Side-chain swaps in a minibinder against a bacterial nucleotidyltransferase family protein

The target is a bacterial nucleotidyltransferase family protein, or possibly one domain of it: MKSIAEMCMEELAAYVCSKLDEKGIDTVLSGGSCVQIYSHGKYTSDDIDLIDRFNGGHSLIKKMMFDMGFREHNRYFVHEDTSLFIEFPRGPLGVGDAPVNNIATLEEETGILKLLTPTDCIKDRLAAYYHWDDPQGLEQAVWVAEQNDFDLKLIEAWSKNENELGKFKIFRSRV

The starting binder has this sequence: MTQEETAQLAFALYREHKAEIRRILAEKGLAGTPVHDQIRMVLEAIQERIALGLPNPDDPDLAWAYVRRKLQ

Modelled complex:
């Protein structure tokens, strides 16, 4: 069995996601680590965000993470054998006021990782661009769009409901 | 009700009642609560109602009545 020290980001996320799933805690990878996967490493992140999709409970998550050798520091879980750190933002899983209905999976030797689809990963990054004028959010959304199939019509409809069609057109011009 | 259906109901109730939810939170000094946290509060109230065994767990009007009371 691969040790935590030997795991890359995808393998560690899959290991933790699978262990929590065994106890009925449904987590889904989002954020920068999800962009790392879909950009094939063009963007990299030391921060693994596993959304606790149905709010399965911080106490059980904490206990299971301690059993895996992690310790909690200020909302992050850390382990002495890796520089990667993990947090579990509470659900429900959505982008804005829209739910995430389709969950992708990635099989790793260490387990099965649940993650956003490319379409929802793009929406998540665009939400940062729309809400905070974060130019990195736009760039990350473009990188994901360049390397994956995604549903542009869905993103346009969502952007209209966010009242951000102007910024959507900037995104569309780049893909 | 599955966990998925419960989450869908939380988003549906939020979208229908978000103006009232924001007013209730503002009256409690919580006007700055992010949308995600507001929807989470709705979800947790729905989950509580289900755990109590109250009838018609999927009825949006009954669920909203419970959620509104819990937010106040």
């Amino acid at each position: 069995m691969k040790s935590i020290a030997e795991m890359c980001m995808e393998e560690l996320a899959a290991y933790v996601c699978s262990k929590l799933d065994e106890k009925g805690i449904d987590t889904v990878l989002s954020g920068g680590s999800c962009v790392q996967i879909y950009s094939h490493g063009k963007y990299t992140s030391d921060d693994i965000d596993l959304i606790d999709r149905f709010n399965g409970g911080h106490s059980l998550i904490k206990k299971m993470m301690f059993d895996m050798g992690f310790r909690e520091h200020n909302r992050y879980f850390v382990h002495e054998d890796t520089s990667l750190f993990i947090e579990f933002p509470r659900g429900p899983l959505g982008v804005g006021d829209a739910p995430v209905n389709n969950i992708a999976t990635l099989e790793e030797e260490t387990g099965i990782l649940k993650l956003l689809t490319p379409t929802d990963c793009i929406k998540d990054r665009l939400a940062a661009y729309y809400h905070w004028d974060d130019p990195q959010g736009l760039e990350q959304a473009v990188w994901v769009a360049e390397q994956n199939d995604f549903d542009l019509k869905l993103i346009e409809a969502w952007s209209k409901n966010e009242n951000e069609l102007g910024k959507f057109k900037i995104f569309r011009s780049r893909v | 009700m599955t966990q998925e259906e419960t989450a869908q109901l939380a988003f549906a109730l939020y979208r229908e009642h978000k103006a009232e939810i924001r007013r209730i939170l503002a009256e409690k000094g919580l006007a700055g609560t992010p949308v995600h946290d507001q929807i989470r509060m709705v979800l947790e109230a729905i989950q509580e109602r289900i755990a109590l065994g109250l009838p018609n767990p999927d009825d949006p009007d009954l669920a909203w009545a419970y959620v509104r009371r819990k937010l106040q």

All structures and outcomes here are predictions from a structural model, plausible but not checked by measurement.

Mutant 1. The swap I39H, in the binder's second helix, is expected to reduce affinity. The isoleucine lies against P92 and D97, two loop residues of the target. Histidine keeps the P92 contact and forms a hydrogen bond to D97, but the binder's R15 loses its contact with that aspartate. The new bond apparently does not pay for putting a polar ring where a nonpolar side chain fits. The starting design remains the parent.

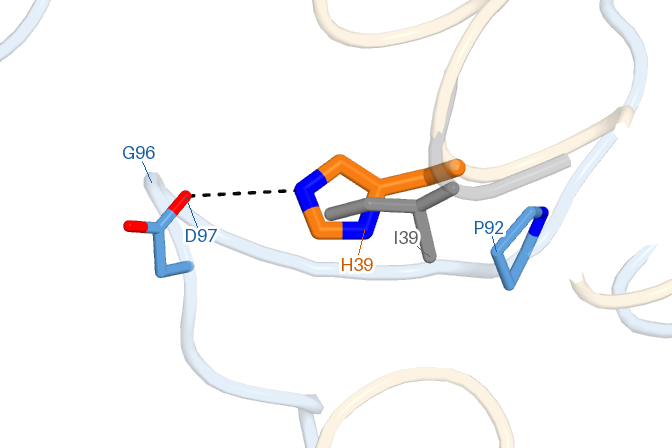
I39H near target P92, G96 and D97, with the old side chain in gray, the new one in orange and the target's residues in blue. These views use one predicted model apiece and draw its polar contacts as dashes; the text goes by what most predictions agree on, which may be fewer bonds.

Mutant 2. With H36Q, also in the second helix, predicted affinity stays about level. The histidine makes a hydrogen bond to the backbone of target R90, whereas glutamine only grazes target P92, G94 and G96. Since the bond can go at no clear cost, it probably contributes little. The swap is not kept.

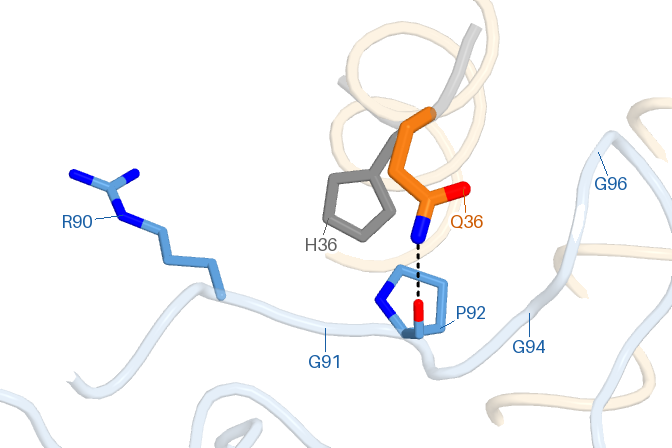
H36Q beside target R90, G91, P92, G94 and G96.

Mutant 3. V35Y is expected to be a weaker binder than the parent. The small valine, on the second helix, rests against target D97. Tyrosine instead leans on target G96 and hydrogen-bonds to its backbone. Giving up the D97 contact, or accommodating a bulky ring, may cost more than the bond returns. Valine stays.

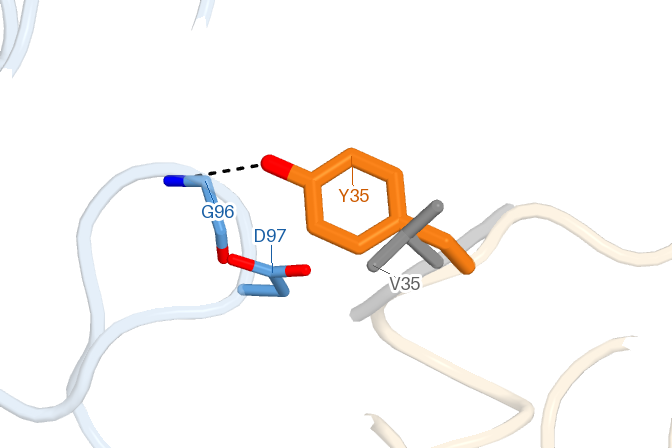
V35Y with target G96 and D97.

Mutant 4. I39D is predicted to destabilize the complex severely. The model cannot place this mutant on the target with confidence, so there are no new contacts to read. The old ones suggest a reason: aspartate takes away the hydrocarbon surface that meets target P92 and brings a negative charge close to target D97. The parent keeps its isoleucine.

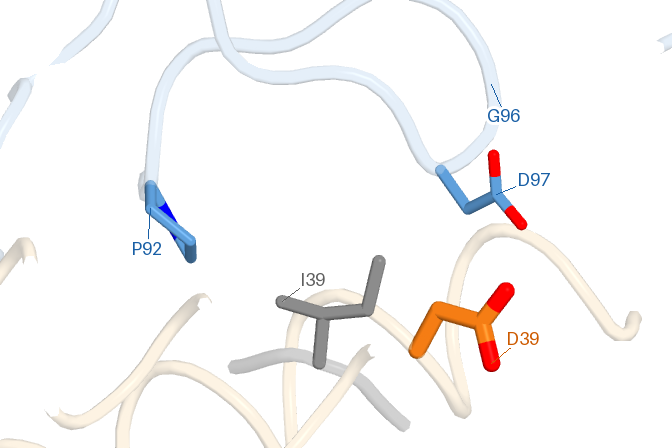
I39D laid onto the parent's pose, with target P92, G96 and D97.

Mutant 5. In the first helix, E4M makes no real difference to the score. The glutamate's salt bridge with target R53 gives way to faint methionine contacts with target R53, F54, V100 and N101, and the binder's Q8 comes off target P99. Salt bridges exposed to water often add little, because both charges are already well solvated, and that may be the case here. E4 is retained.

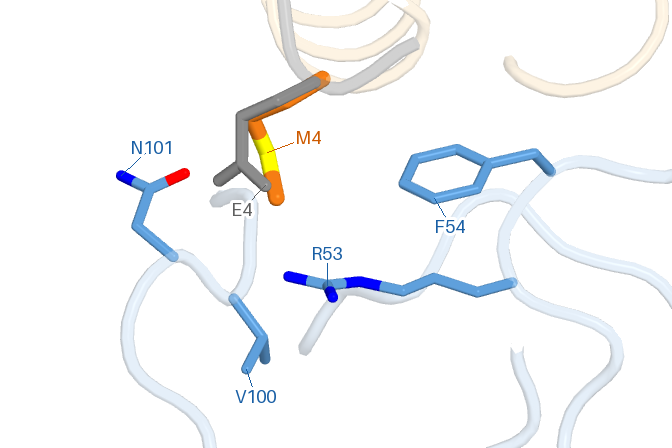
E4M among target R53, F54, V100 and N101.

Mutant 6. F11V is expected to reduce affinity sharply. In the parent, this first-helix phenylalanine spreads across a stretch of target loop, touching P92, L93, G94, D97, A98 and P99. With valine, no reliable binding arrangement emerges. Valine is hydrophobic too, but it is short and branched, and probably cannot cover the surface that a flat ring does. The swap is discarded.

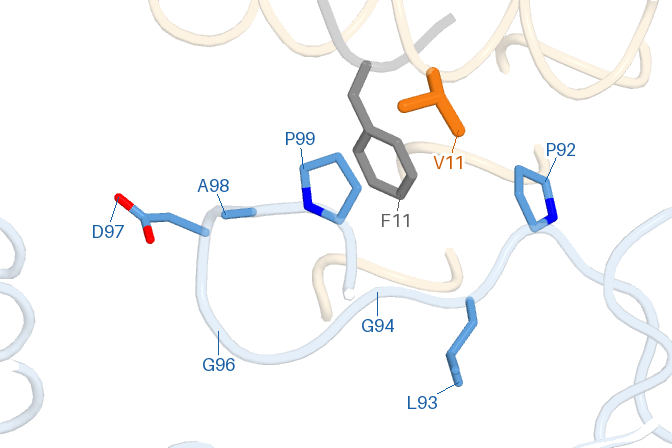
F11V at the target loop containing P92, L93, G94, G96, D97, A98 and P99.

Mutant 7. By the score, I39R is far inferior to the parent. One might expect arginine to pair with target D97, yet the isoleucine's contacts with target P92 and D97 are replaced by no dependable pose at all. With histidine and both signs of charge faring poorly, the likeliest reading is that this site favors a compact nonpolar side chain. The parent is unchanged.

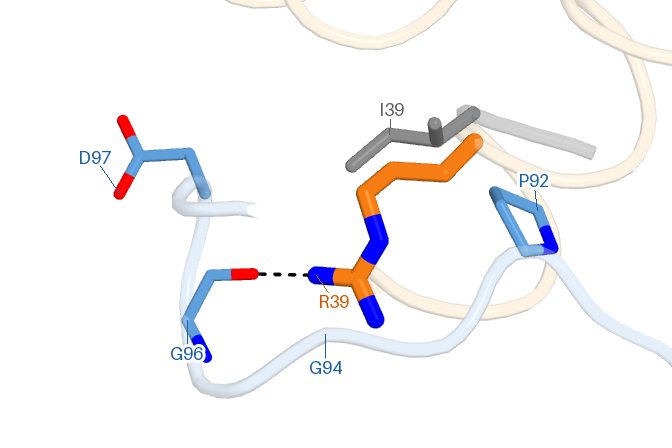
I39R next to target P92, G94, G96 and D97.

Mutant 8. E44V, in the second helix, is expected to bind about as well as the parent. The glutamate forms a salt bridge with target R90, while valine makes no lasting contact with the target. Meanwhile the binder's R40 gains a contact with target P92. Either the bridge is worth little or that gain offsets its loss. The swap is not carried forward.

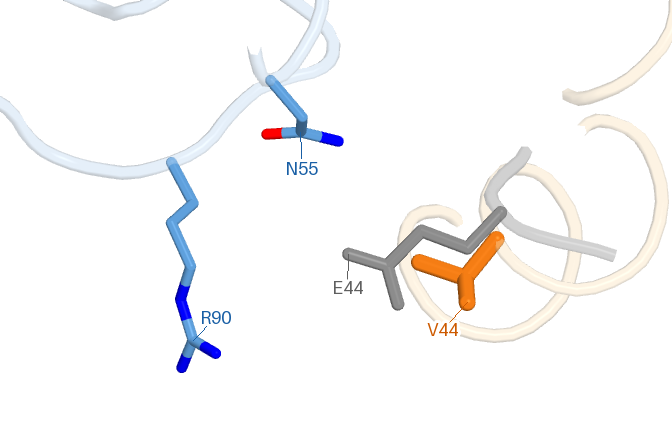
E44V near target N55 and R90.

Mutant 9. Q8N, in the first helix, is predicted to stabilize the complex. Glutamine touches target P99 and hydrogen-bonds to target N101. Asparagine, one methylene shorter, keeps the bond and lets go of the proline, and the binder's E4 now also rests against N101. A shorter amide has less flexibility to lose on binding and may let the helix settle closer, although the contacts alone do not establish this. This mutant becomes the parent.

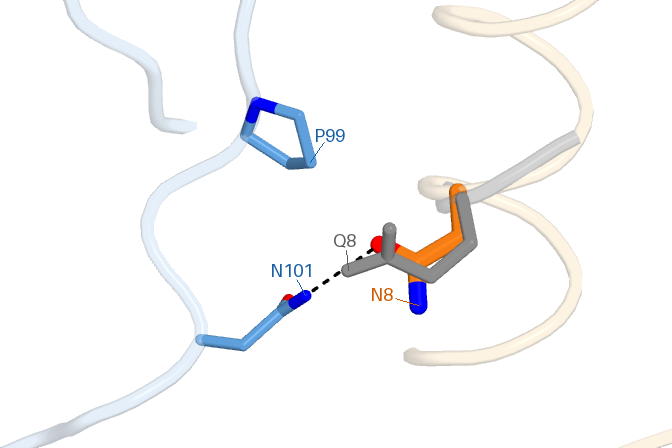
Q8N with target P99 and N101.

Mutant 10. On the new parent, F11K is expected to be a much weaker binder. The ring's broad contact with the target loop from P92 to P99 is gone, and the model finds no convincing way to seat the mutant. Lysine has length, and a charge that could in principle suit target D97, but a thin, flexible chain is probably a poor substitute for an aromatic face. F11 stays.

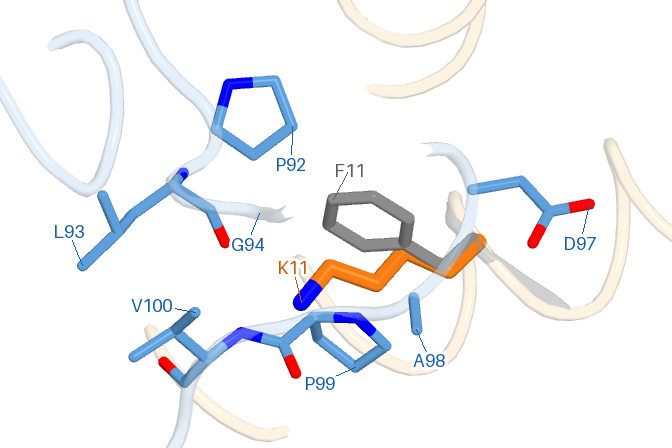
F11K laid onto the parent's pose, with target P92, L93, G94, D97, A98, P99 and V100.

Mutant 11. A large drop in affinity is predicted for F11Q. Again the phenylalanine's contacts along the target loop give way to an uncertain placement. Glutamine is neutral, so charge alone cannot account for the losses at this position. What valine, lysine and glutamine all lack is a large, flat ring to lay against the loop's prolines and backbone. The Q8N design remains the parent.

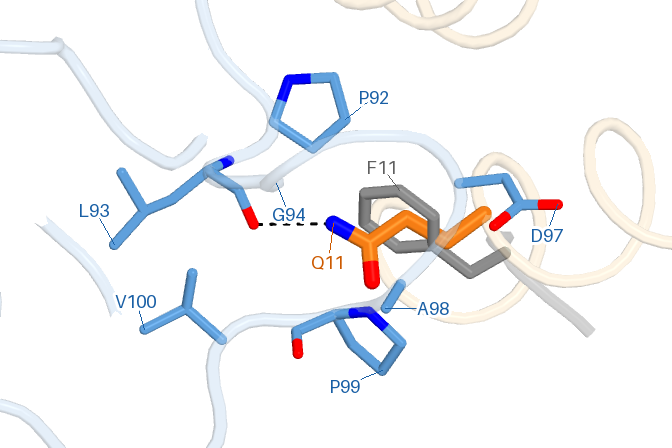
F11Q facing target P92, L93, G94, D97, A98, P99 and V100.

Mutant 12. A7V, one helical turn before F11, is expected to enhance affinity. Alanine touches only target F54, while valine reaches both F54 and P92 of the target. Its two extra methyl groups plausibly fill space between these nonpolar residues. The binder's F11 loses touch with target L93, and its I39 with target D97, but the gain evidently outweighs that. The parent now carries both A7V and Q8N.

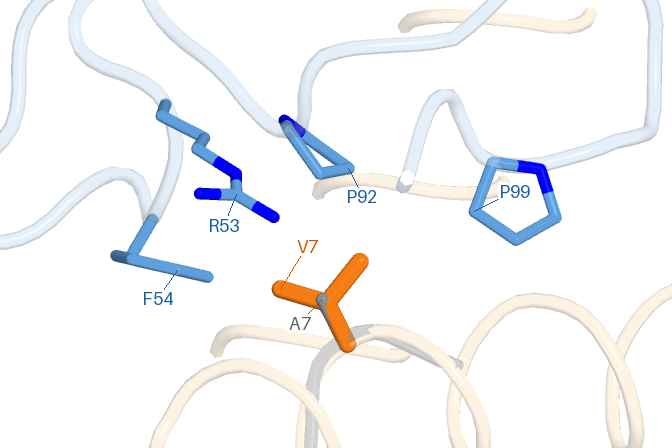
A7V with target R53, F54, P92 and P99.

Mutant 13. Q47R, in the second helix, leaves the predicted stability of the complex essentially unchanged. Glutamine hydrogen-bonds to the backbone of target F54, and arginine bonds to the backbones of both F54 and N55. However, two contacts present in this parent disappear: binder R40 against target P92, and a hydrogen bond from binder E44 to target N55. Gains and losses may simply cancel. Q47 is kept.

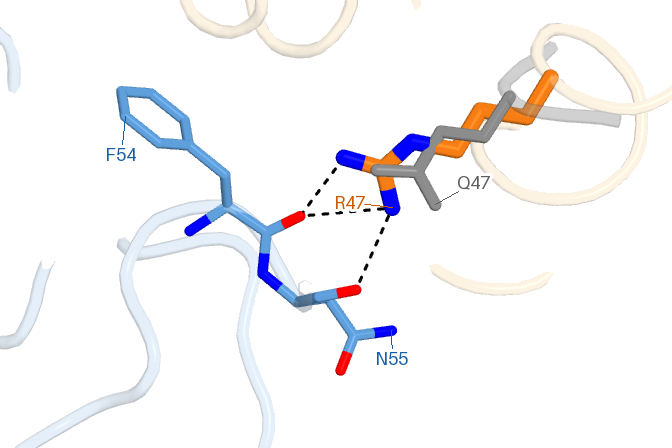
Q47R beside target F54 and N55.

Mutant 14. H36Q, this time on the doubly swapped parent, is neither superior nor inferior by the score. Here the histidine hydrogen-bonds to the backbone of target P92 rather than R90, and glutamine makes the same bond. Both side chains can donate a hydrogen bond at a similar reach, which would explain why they are interchangeable. The parent keeps histidine.

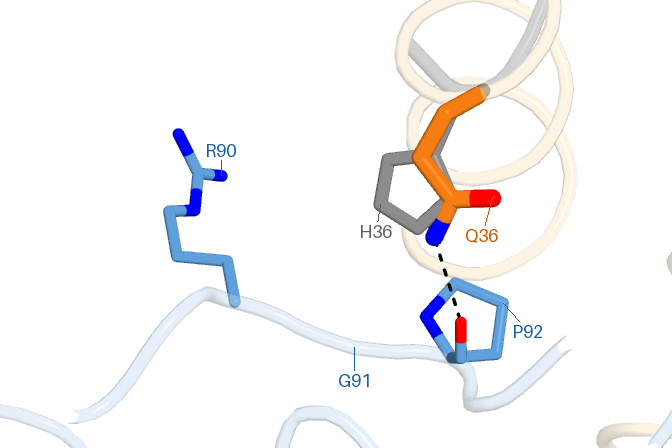
H36Q near target R90, G91 and P92.

Mutant 15. F11Y is expected to have much the same affinity as the parent. Tyrosine preserves the ring's contacts with target P92, D97, A98 and P99, dropping only the one with G94, and its hydroxyl adds no hydrogen bond to the target. Set beside the valine, lysine and glutamine mutants, this supports the idea that the aromatic ring is what matters. The swap is not adopted.

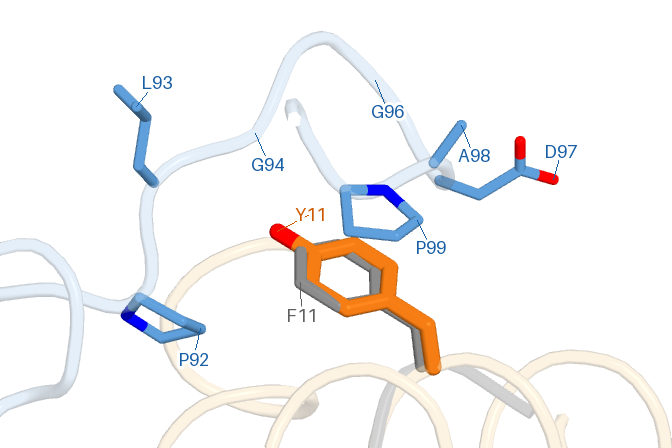
F11Y with target P92, L93, G94, G96, D97, A98 and P99.

The best design overall is mutant 12, which differs from the start by A7V and Q8N. It is expected to be a much stronger binder than the starting design, and its interface is modelled with confidence.

Its sequence is: MTQEETVNLAFALYREHKAEIRRILAEKGLAGTPVHDQIRMVLEAIQERIALGLPNPDDPDLAWAYVRRKLQ

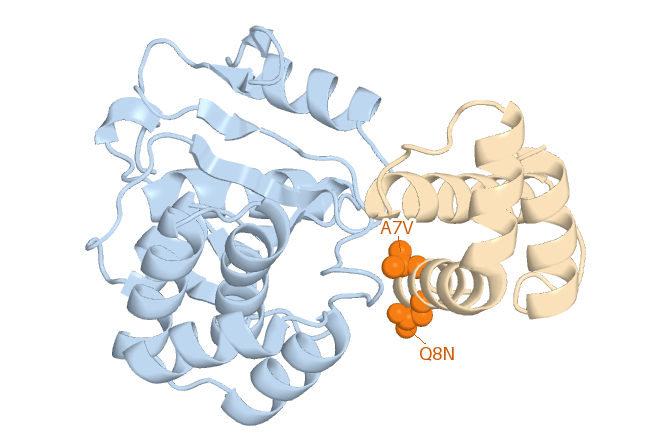
The whole final complex, with the target in pale blue, the binder in pale orange and the side chains that differ from the start, V7 and N8, as orange spheres.

For this target, the predictions favor two helices that present nonpolar side chains to its loops, especially around P92. Binder position 11 needs an aromatic ring, phenylalanine or tyrosine, lying along the target stretch from P92 to P99. Position 39 does best with isoleucine against P92, and position 7 does better with valine than alanine, spanning target F54 and P92. The binder's L43 also touches that proline, although it was never varied.

Around this core, the predictions favor asparagine over glutamine at binder position 8, bonded to target N101, and valine over tyrosine at position 35. Binder Y14, R15 and K18 gather around target D97, with K18 forming a salt bridge, but their individual worth is untested. Positions 4, 36, 44 and 47 each accept the one alternative tried, so their original polar contacts appear replaceable.

The changes to avoid, by these predictions, are a small or non-aromatic residue at position 11, a polar or charged one at 39, and a bulky ring at 35. A new hydrogen bond is not in itself a sign of improvement here, and the model gives more weight to keeping a close nonpolar fit against the target's loops.